# Side-chain swaps at the interface of a minibinder and an actinomycete ATPase

The binder covers a mostly helical surface of its target, an ATPase from Actinomycetes. Nonpolar and aromatic side chains line this surface, arginines surround them, and a strand and several loops complete it. The binder is a 64-residue minibinder that makes contact mainly through its first two helices.

Target sequence: MDIRITSFGHLHGPRPADAHIVLDLRAHFRDPHWDSSLRTLNARDRKVIRAVRRTPGIRQLLAATVAQVQAYASGPGAAEHPLHIAVGCAGGRHRAGVTAYLLARRLRRRGHQVDLHHRDLHRPVVDRAAA

Starting binder sequence: QGESPMTLLLNFFKGIDDEEVEDQALALFFAAADGDKEAKKEFRELILKYAPEQLEDFEDFLNQ

Folding the sequences together gives this model.
Amino acid sequence: MDIRITSFGHLHGPRPADAHIVLDLRAHFRDPHWDSSLRTLNARDRKVIRAVRRTPGIRQLLAATVAQVQAYASGPGAAEHPLHIAVGCAGGRHRAGVTAYLLARRLRRRGHQVDLHHRDLHRPVVDRAAA
Amino acid sequence: QGESPMTLLLNFFKGIDDEEVEDQALALFFAAADGDKEAKKEFRELILKYAPEQLEDFEDFLNQ
């Protein structure tokens, strides 16, 4: 099945209106200790990516989303209608971007044609300490 | 022509099943997107090591 995955930041605009599935990572998948301790790491350090990958519940979310996609793929309209999945966090970078990437890898392993778009990659970093 | 930098990265890892290399590439990718010049250099070196034929695909992304 043809799949588009869009990662986005809620701070940079609304969720994509045409998404069939929306993963909102803002509240349940934010670790306050992770954000605080990771601010002292070098941004090039893979530990930042690992922290996203190891966020409690992320692996279960990815597995549940793959199962949902397989249901759409079994539908009579699957060959004619691409599926759009939107993955969002506050800034639309590491959490949303990494999660969307990991989802895309899993869906490609299942034989889906996946295009991955990071809507807010080049947007300015929003200072969350001021919010 | 239309493939996003994230899709290019996804294609790059199609044949690579090493989580440490993947996590390093993702970290360098996001840092390079933020304009980190050392991350851009390190990302180029990573591509050259694992898939030198794909470096041209990333040049627009890296030349920001």
């Amino acid at each position: 099945m043809d799949i588009r995955i869009t990662s986005f930041g809620h701070l940079h605009g609304p969720r994509p209106a045409d998404a069939h599935i929306v993963l909102d990572l803002r509240a349940h998948f934010r670790d306050p200790h992770w954000d605080s301790s990771l601010r002292t790491l070098n941004a090039r350090d893979r530990k930042v990516i690992r922290a996203v990958r190891r966020t409690p519940g992320i692996r279960q979310l990815l597995a549940a989303t793959v199962a949902q996609v397989q249901a759409y793929a079994s539908g009579p309209g699957a060959a004619e209608h691409p599926l759009h999945i939107a993955v969002g966090c506050a800034g639309g970078r590491h959490r949303a971007g990494v999660t969307a990437y990991l989802l895309a890898r899993r869906l490609r392993r299942r034989g889906h044609q996946v295009d991955l778009h990071h809507r807010d990659l080049h947007r300015p970093v929003v200072d969350r300490a001021a919010a | 022509q239309g493939e996003s930098p994230m899709t290019l990265l996804l294609n790059f890892f199609k044949g690579i099943d090493d989580e440490e290399v993947e996590d390093q590439a993702l970290a360098l990718f996001f840092a390079a997107a933020d304009g980190d010049k050392e991350a851009k250099k390190e990302f180029r070196e990573l591509i050259l090591k694992y898939a030198p034929e794909q470096l041209e695909d990333f040049e627009d992304f890296l030349n920001q």

All structures and binding outcomes here come from computation, not experiment. Each mutant is built on and compared with the incumbent, the best design so far. Target residues are marked as such; all others belong to the binder.

## T7N and A27S

The T7N/A27S mutant, set against the starting design, is predicted to be an equivalent binder. In helix 1, N7 keeps threonine's hydrogen bonds to target D115 and the backbone of target L116. In helix 2, S27 gives up contact with target I49 and bonds to the backbone of target R44. Gains and losses elsewhere may cancel, and neither swap is kept.

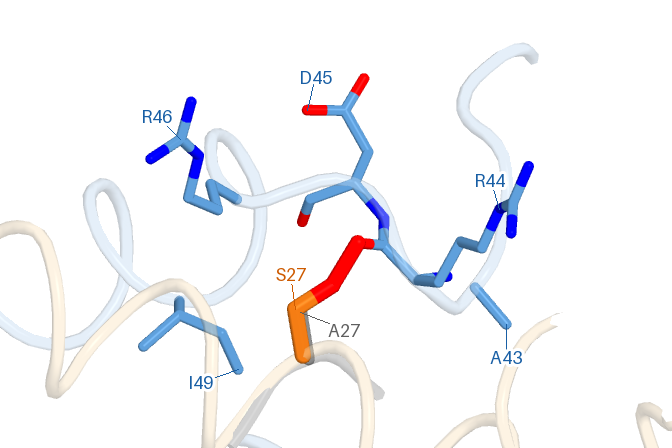
A27S near target R44, R46 and I49, with the old side chain in gray, the new one in orange and target residues in blue. Dashes in these pictures mark polar contacts in a single prediction; the text counts only contacts that most of the models share.

## L10Q

For L10Q versus the incumbent, the prediction is weaker binding. L10, in helix 1, nestles among target Y101, A104, R105 and R108, whereas the mutant cannot be placed reliably. A polar amide probably suits this partly nonpolar patch less well, and leucine stays.

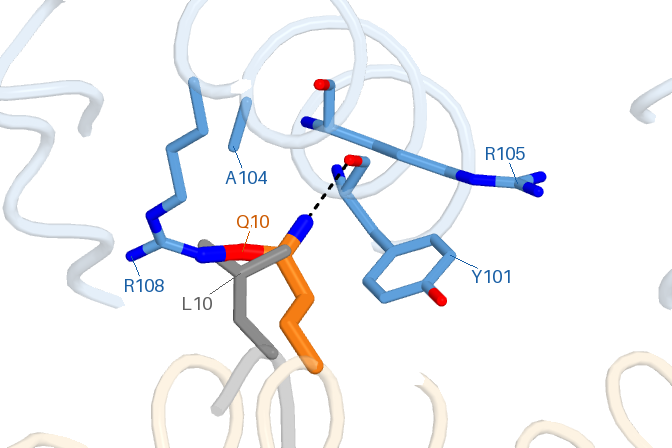
L10Q beside target Y101, A104, R105 and R108.

## L26K

With L26K, the binder is expected to hold the target far less firmly. L26 extends from helix 2 against target I49 and Y101, and with lysine no dependable binding arrangement emerges. The likely cost is burying a charge between hydrophobic side chains, close to arginines. The swap is dropped.

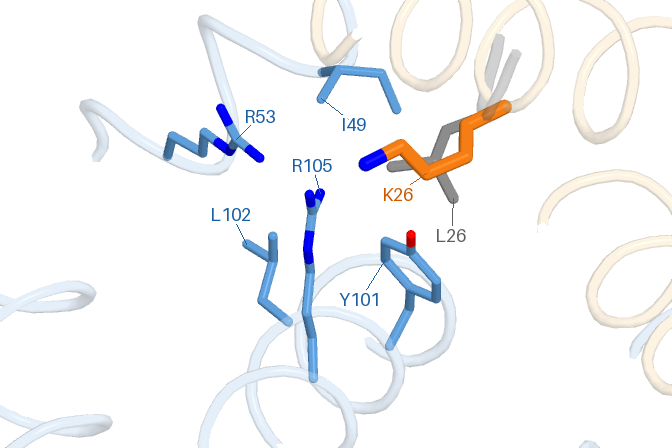
L26K among target I49, R53, Y101, L102 and R105.

## F13Y and E19D

The F13Y/E19D mutant is computed to match the incumbent, which stays. F13, in helix 1, only grazes target Y101 and R105, while tyrosine rests against that arginine and hydrogen-bonds to it. In helix 2, the shorter D19 loses the salt bridge to target R53. These changes may offset each other, or both may matter little.

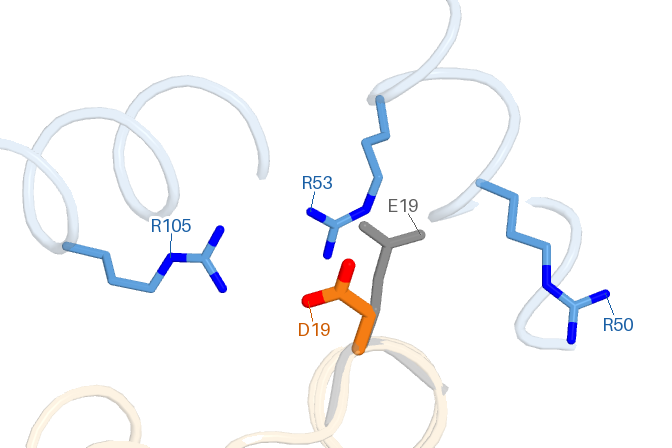
E19D near target R50, R53 and R105.

## E19H

Comparing E19H with the incumbent, the two are predicted to bind alike. Glutamate lies against target R53 and pairs with its charge, but histidine makes no lasting contact. This salt bridge therefore seems dispensable, perhaps because E22 and D23 engage the same arginine. The incumbent is unchanged.

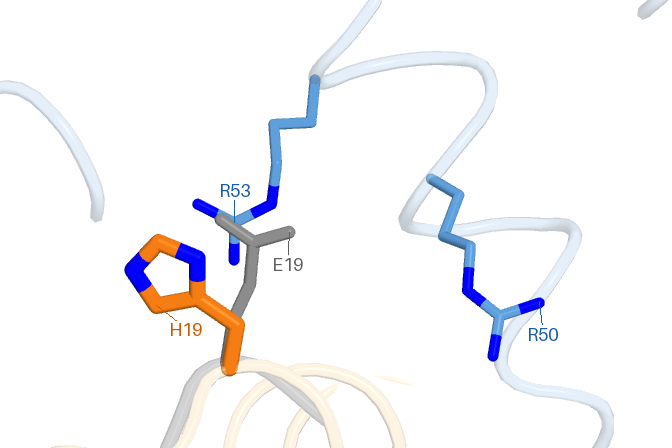
E19H with target R50 and R53.

## F30Q and E38Q

With F30Q and E38Q, the modelled hold on the target is far weaker. F30, in helix 2, sits among target I49, R93, H94, G97, V98 and L121, while E38, in helix 3, touches target R44. The mutant has no well-defined placement and is discarded. Losing the aromatic ring is the likelier cause, although the pair does not isolate it.

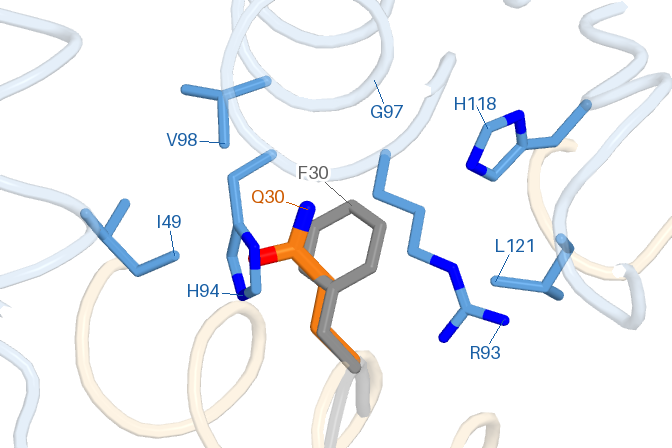
F30Q laid onto the earlier design's pose, among target I49, R93, H94, G97, V98, H118 and L121.

## L26Q

The L26Q mutant, set against the incumbent, is predicted to be a far weaker binder. Leucine's contacts with target I49 and Y101 again give way to an uncertain complex. Since neutral glutamine fails as lysine does, charge alone cannot explain both results. The position appears to need a hydrophobic side chain, and L26 remains.

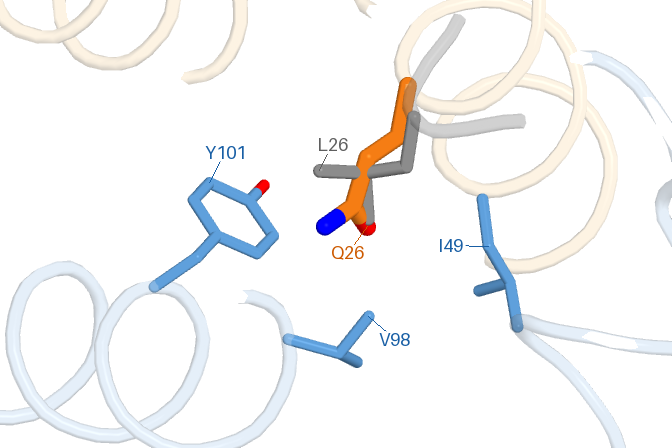
L26Q beside target I49, V98 and Y101.

## E22R and A33L

For E22R/A33L versus the incumbent, computed binding is far weaker. In helix 2, E22 bridges target R53 and R105 and hydrogen-bonds to target Y101, while A33 touches target L121. No trustworthy structure emerges for the mutant. Arginine would plausibly repel the former partners of E22, though crowding by leucine may contribute. Neither swap is kept.

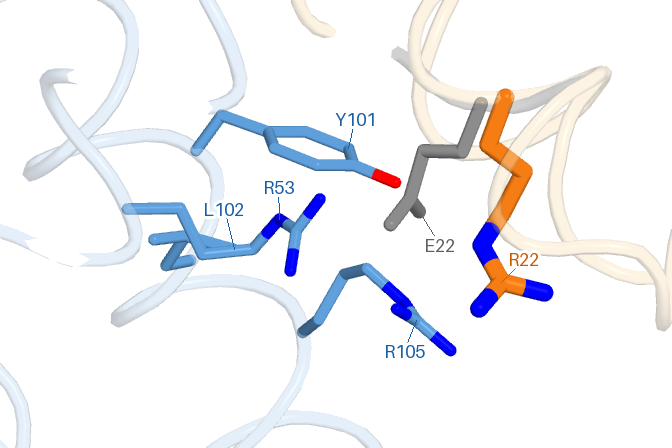
E22R among target R53, Y101, L102 and R105.

## K14E

With K14E, the binder is predicted to hold the target more firmly. K14, in helix 1, has no stable partner on the target, whereas glutamate forms a salt bridge with target R108. The F13 backbone also gains a hydrogen bond to target R105, and D23 settles against target R53. Reversing the charge probably turns repulsion into attraction. This mutant becomes the incumbent.

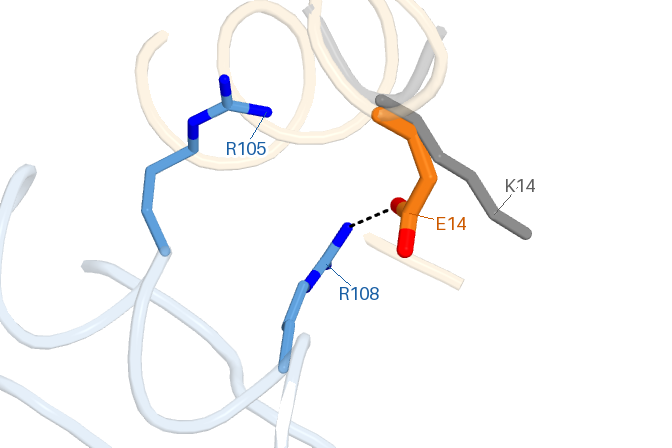
K14E with target R105 and R108.

## L10K and A27Y

The L10K/A27Y mutant, set against the new incumbent, is modelled as a far weaker binder. Of leucine's partners, K10 retains only target R108. Y27 leaves target R44 and reaches target W34 and H94. The binder shifts, losing the hydrogen bonds from S4 to target L116 and from T7 to target D115. Both misplaced charge and added bulk could be responsible, and the pair is dropped.

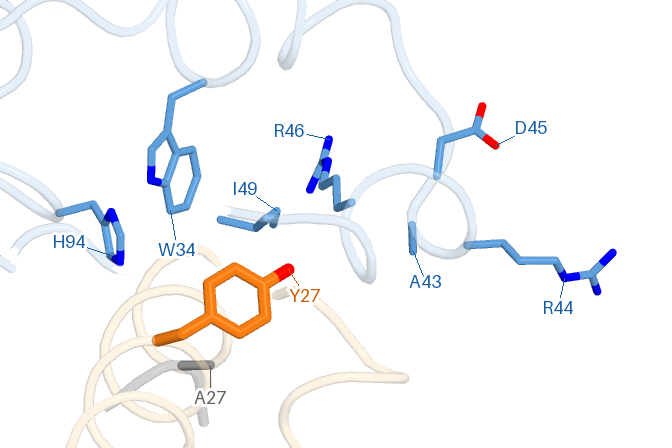
A27Y amid target W34, R44, R46, I49 and H94.

## L10Q on the K14E background

For L10Q versus the incumbent carrying K14E, the prediction is far weaker binding. Glutamine still meets target Y101 and R108, and bonds to the tyrosine's backbone, but loses leucine's contacts with target A104, R105 and L116. The bond from T7 to target D115 also disappears. A new hydrogen bond seems a poor substitute for nonpolar packing here, so L10 stays.

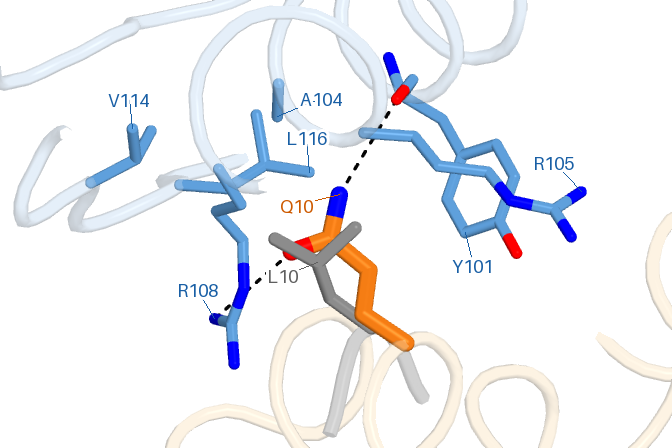
L10Q among target Y101, A104, R105, R108, V114 and L116.

## E19T and D23V

With E19T and D23V, the binder is expected to grip less firmly. Both helix 2 positions lose their salt bridges to target R53, although valine lies against target R46, I49 and R50. The earlier tolerance at position 19 points toward D23V, or toward losing both acids at once. The incumbent stands.

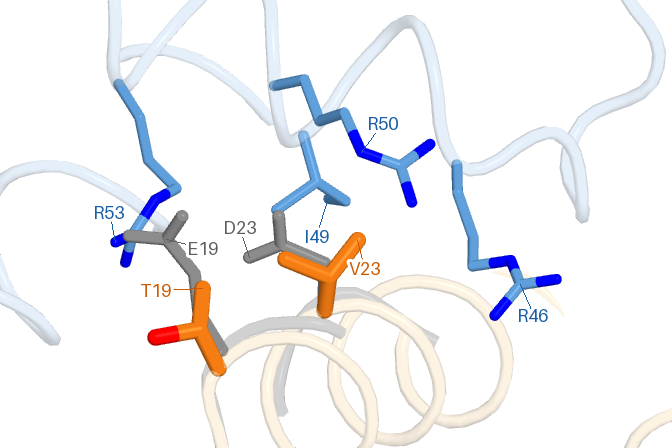
D23V and E19T near target R46, I49, R50 and R53.

## L9A and E22Q

The L9A/E22Q mutant is predicted to be a weaker binder than the incumbent. In helix 1, A9 no longer reaches target Y101 as leucine does. Q22 hydrogen-bonds to target Y101 and R105 but cannot form glutamate's salt bridges. Reduced packing and lost charge may each contribute, and neither swap is carried forward.

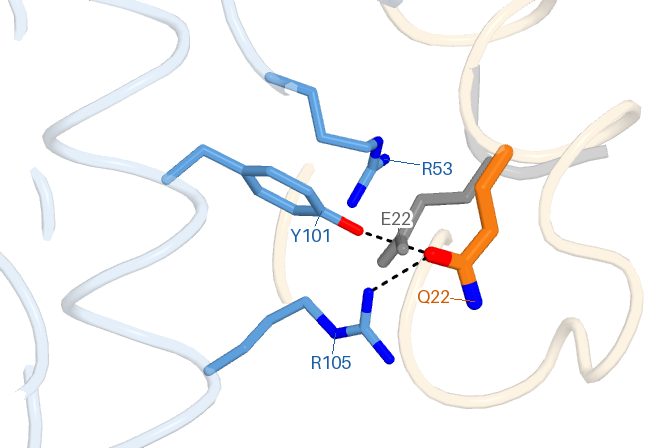
E22Q beside target R53, Y101 and R105.

## F13M and D34A

For F13M/D34A versus the incumbent, computed binding is tighter. M13 keeps the backbone hydrogen bond to target R105 and adds packing against target Y101, perhaps because its flexible chain fits better than a ring. A34, in helix 2, gives up a salt bridge to target R93. Elsewhere, T7 gains a bond between its backbone and that of target L116, while M6 loses some packing. Neither swap can be credited alone, and both enter the incumbent.

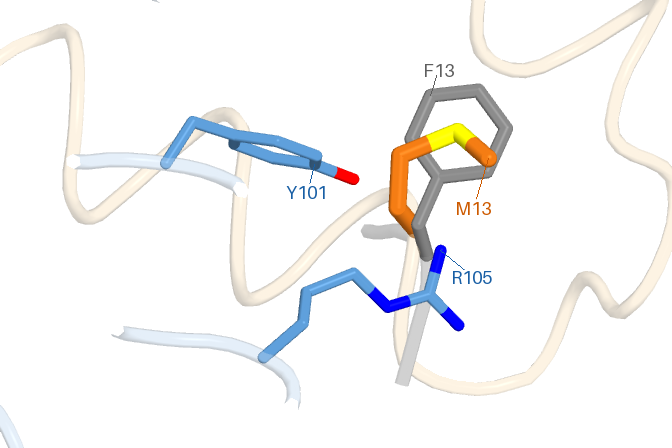
F13M with target Y101 and R105.

## I16D

With I16D, the binder is predicted to hold the target less firmly. This residue, in the loop after helix 1, keeps its backbone bond to target R105, but M13 loses its own. The contacts explain little else; isoleucine may help shape the loop. An extra acid is evidently no automatic gain on this basic surface, and I16 is retained.

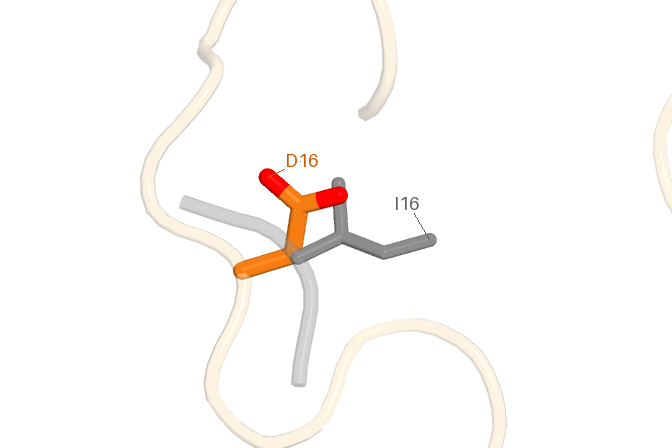
I16D, with no target residue close enough to be drawn.

## E14Q and E22W

The E14Q/E22W mutant, set against the incumbent, is modelled as a far weaker binder. It lacks the charges that pair E14 with target R108 and E22 with target R53 and R105, and its position on the target is unresolved. Lost attraction and tryptophan's bulk are both plausible causes. The pair is discarded.

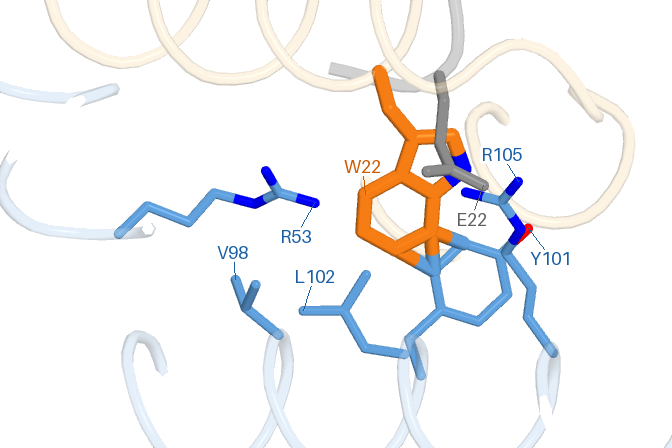
E22W among target R53, V98, Y101, L102 and R105.

## The resulting design and the target's preferences

The best design carries F13M, K14E and D34A. It is predicted to bind far better than the starting design, and its interface is modelled with confidence.

Final binder sequence: QGESPMTLLLNFMEGIDDEEVEDQALALFFAAAAGDKEAKKEFRELILKYAPEQLEDFEDFLNQ

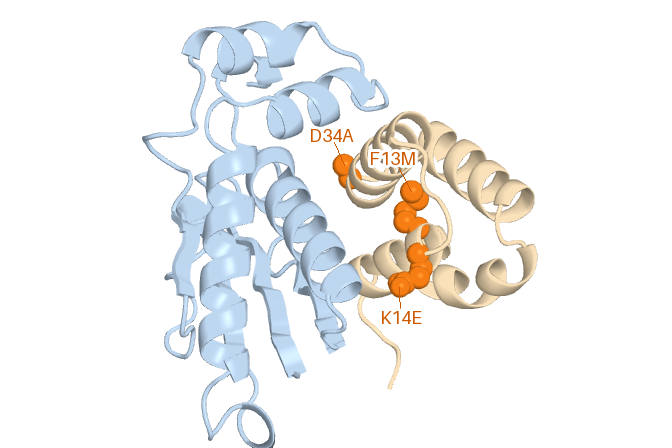
The final complex, with the target in pale blue, the binder in pale orange and the side chains changed by F13M, K14E and D34A as orange spheres.

The predictions favor a hydrophobic center bordered by well-placed acids. The clearest requirements are leucine at position 10, against target Y101 and A104, and at position 26, against target I49 and Y101. Paired swaps also support, less directly, an aromatic F30 near target H94 and L121, and nonpolar L9 and M13 beside target Y101.

Around this center, the predictions favor glutamate at position 14, facing target R108, and probably acids at positions 22 and 23, facing target R53 and nearby arginines. The salt bridges from positions 19 and 34 appear expendable. The changes to avoid are polar or positive side chains in the hydrophobic center, aspartate at loop position 16 and, more tentatively, a bulky residue at position 27 or any loss of the negative charge at position 22.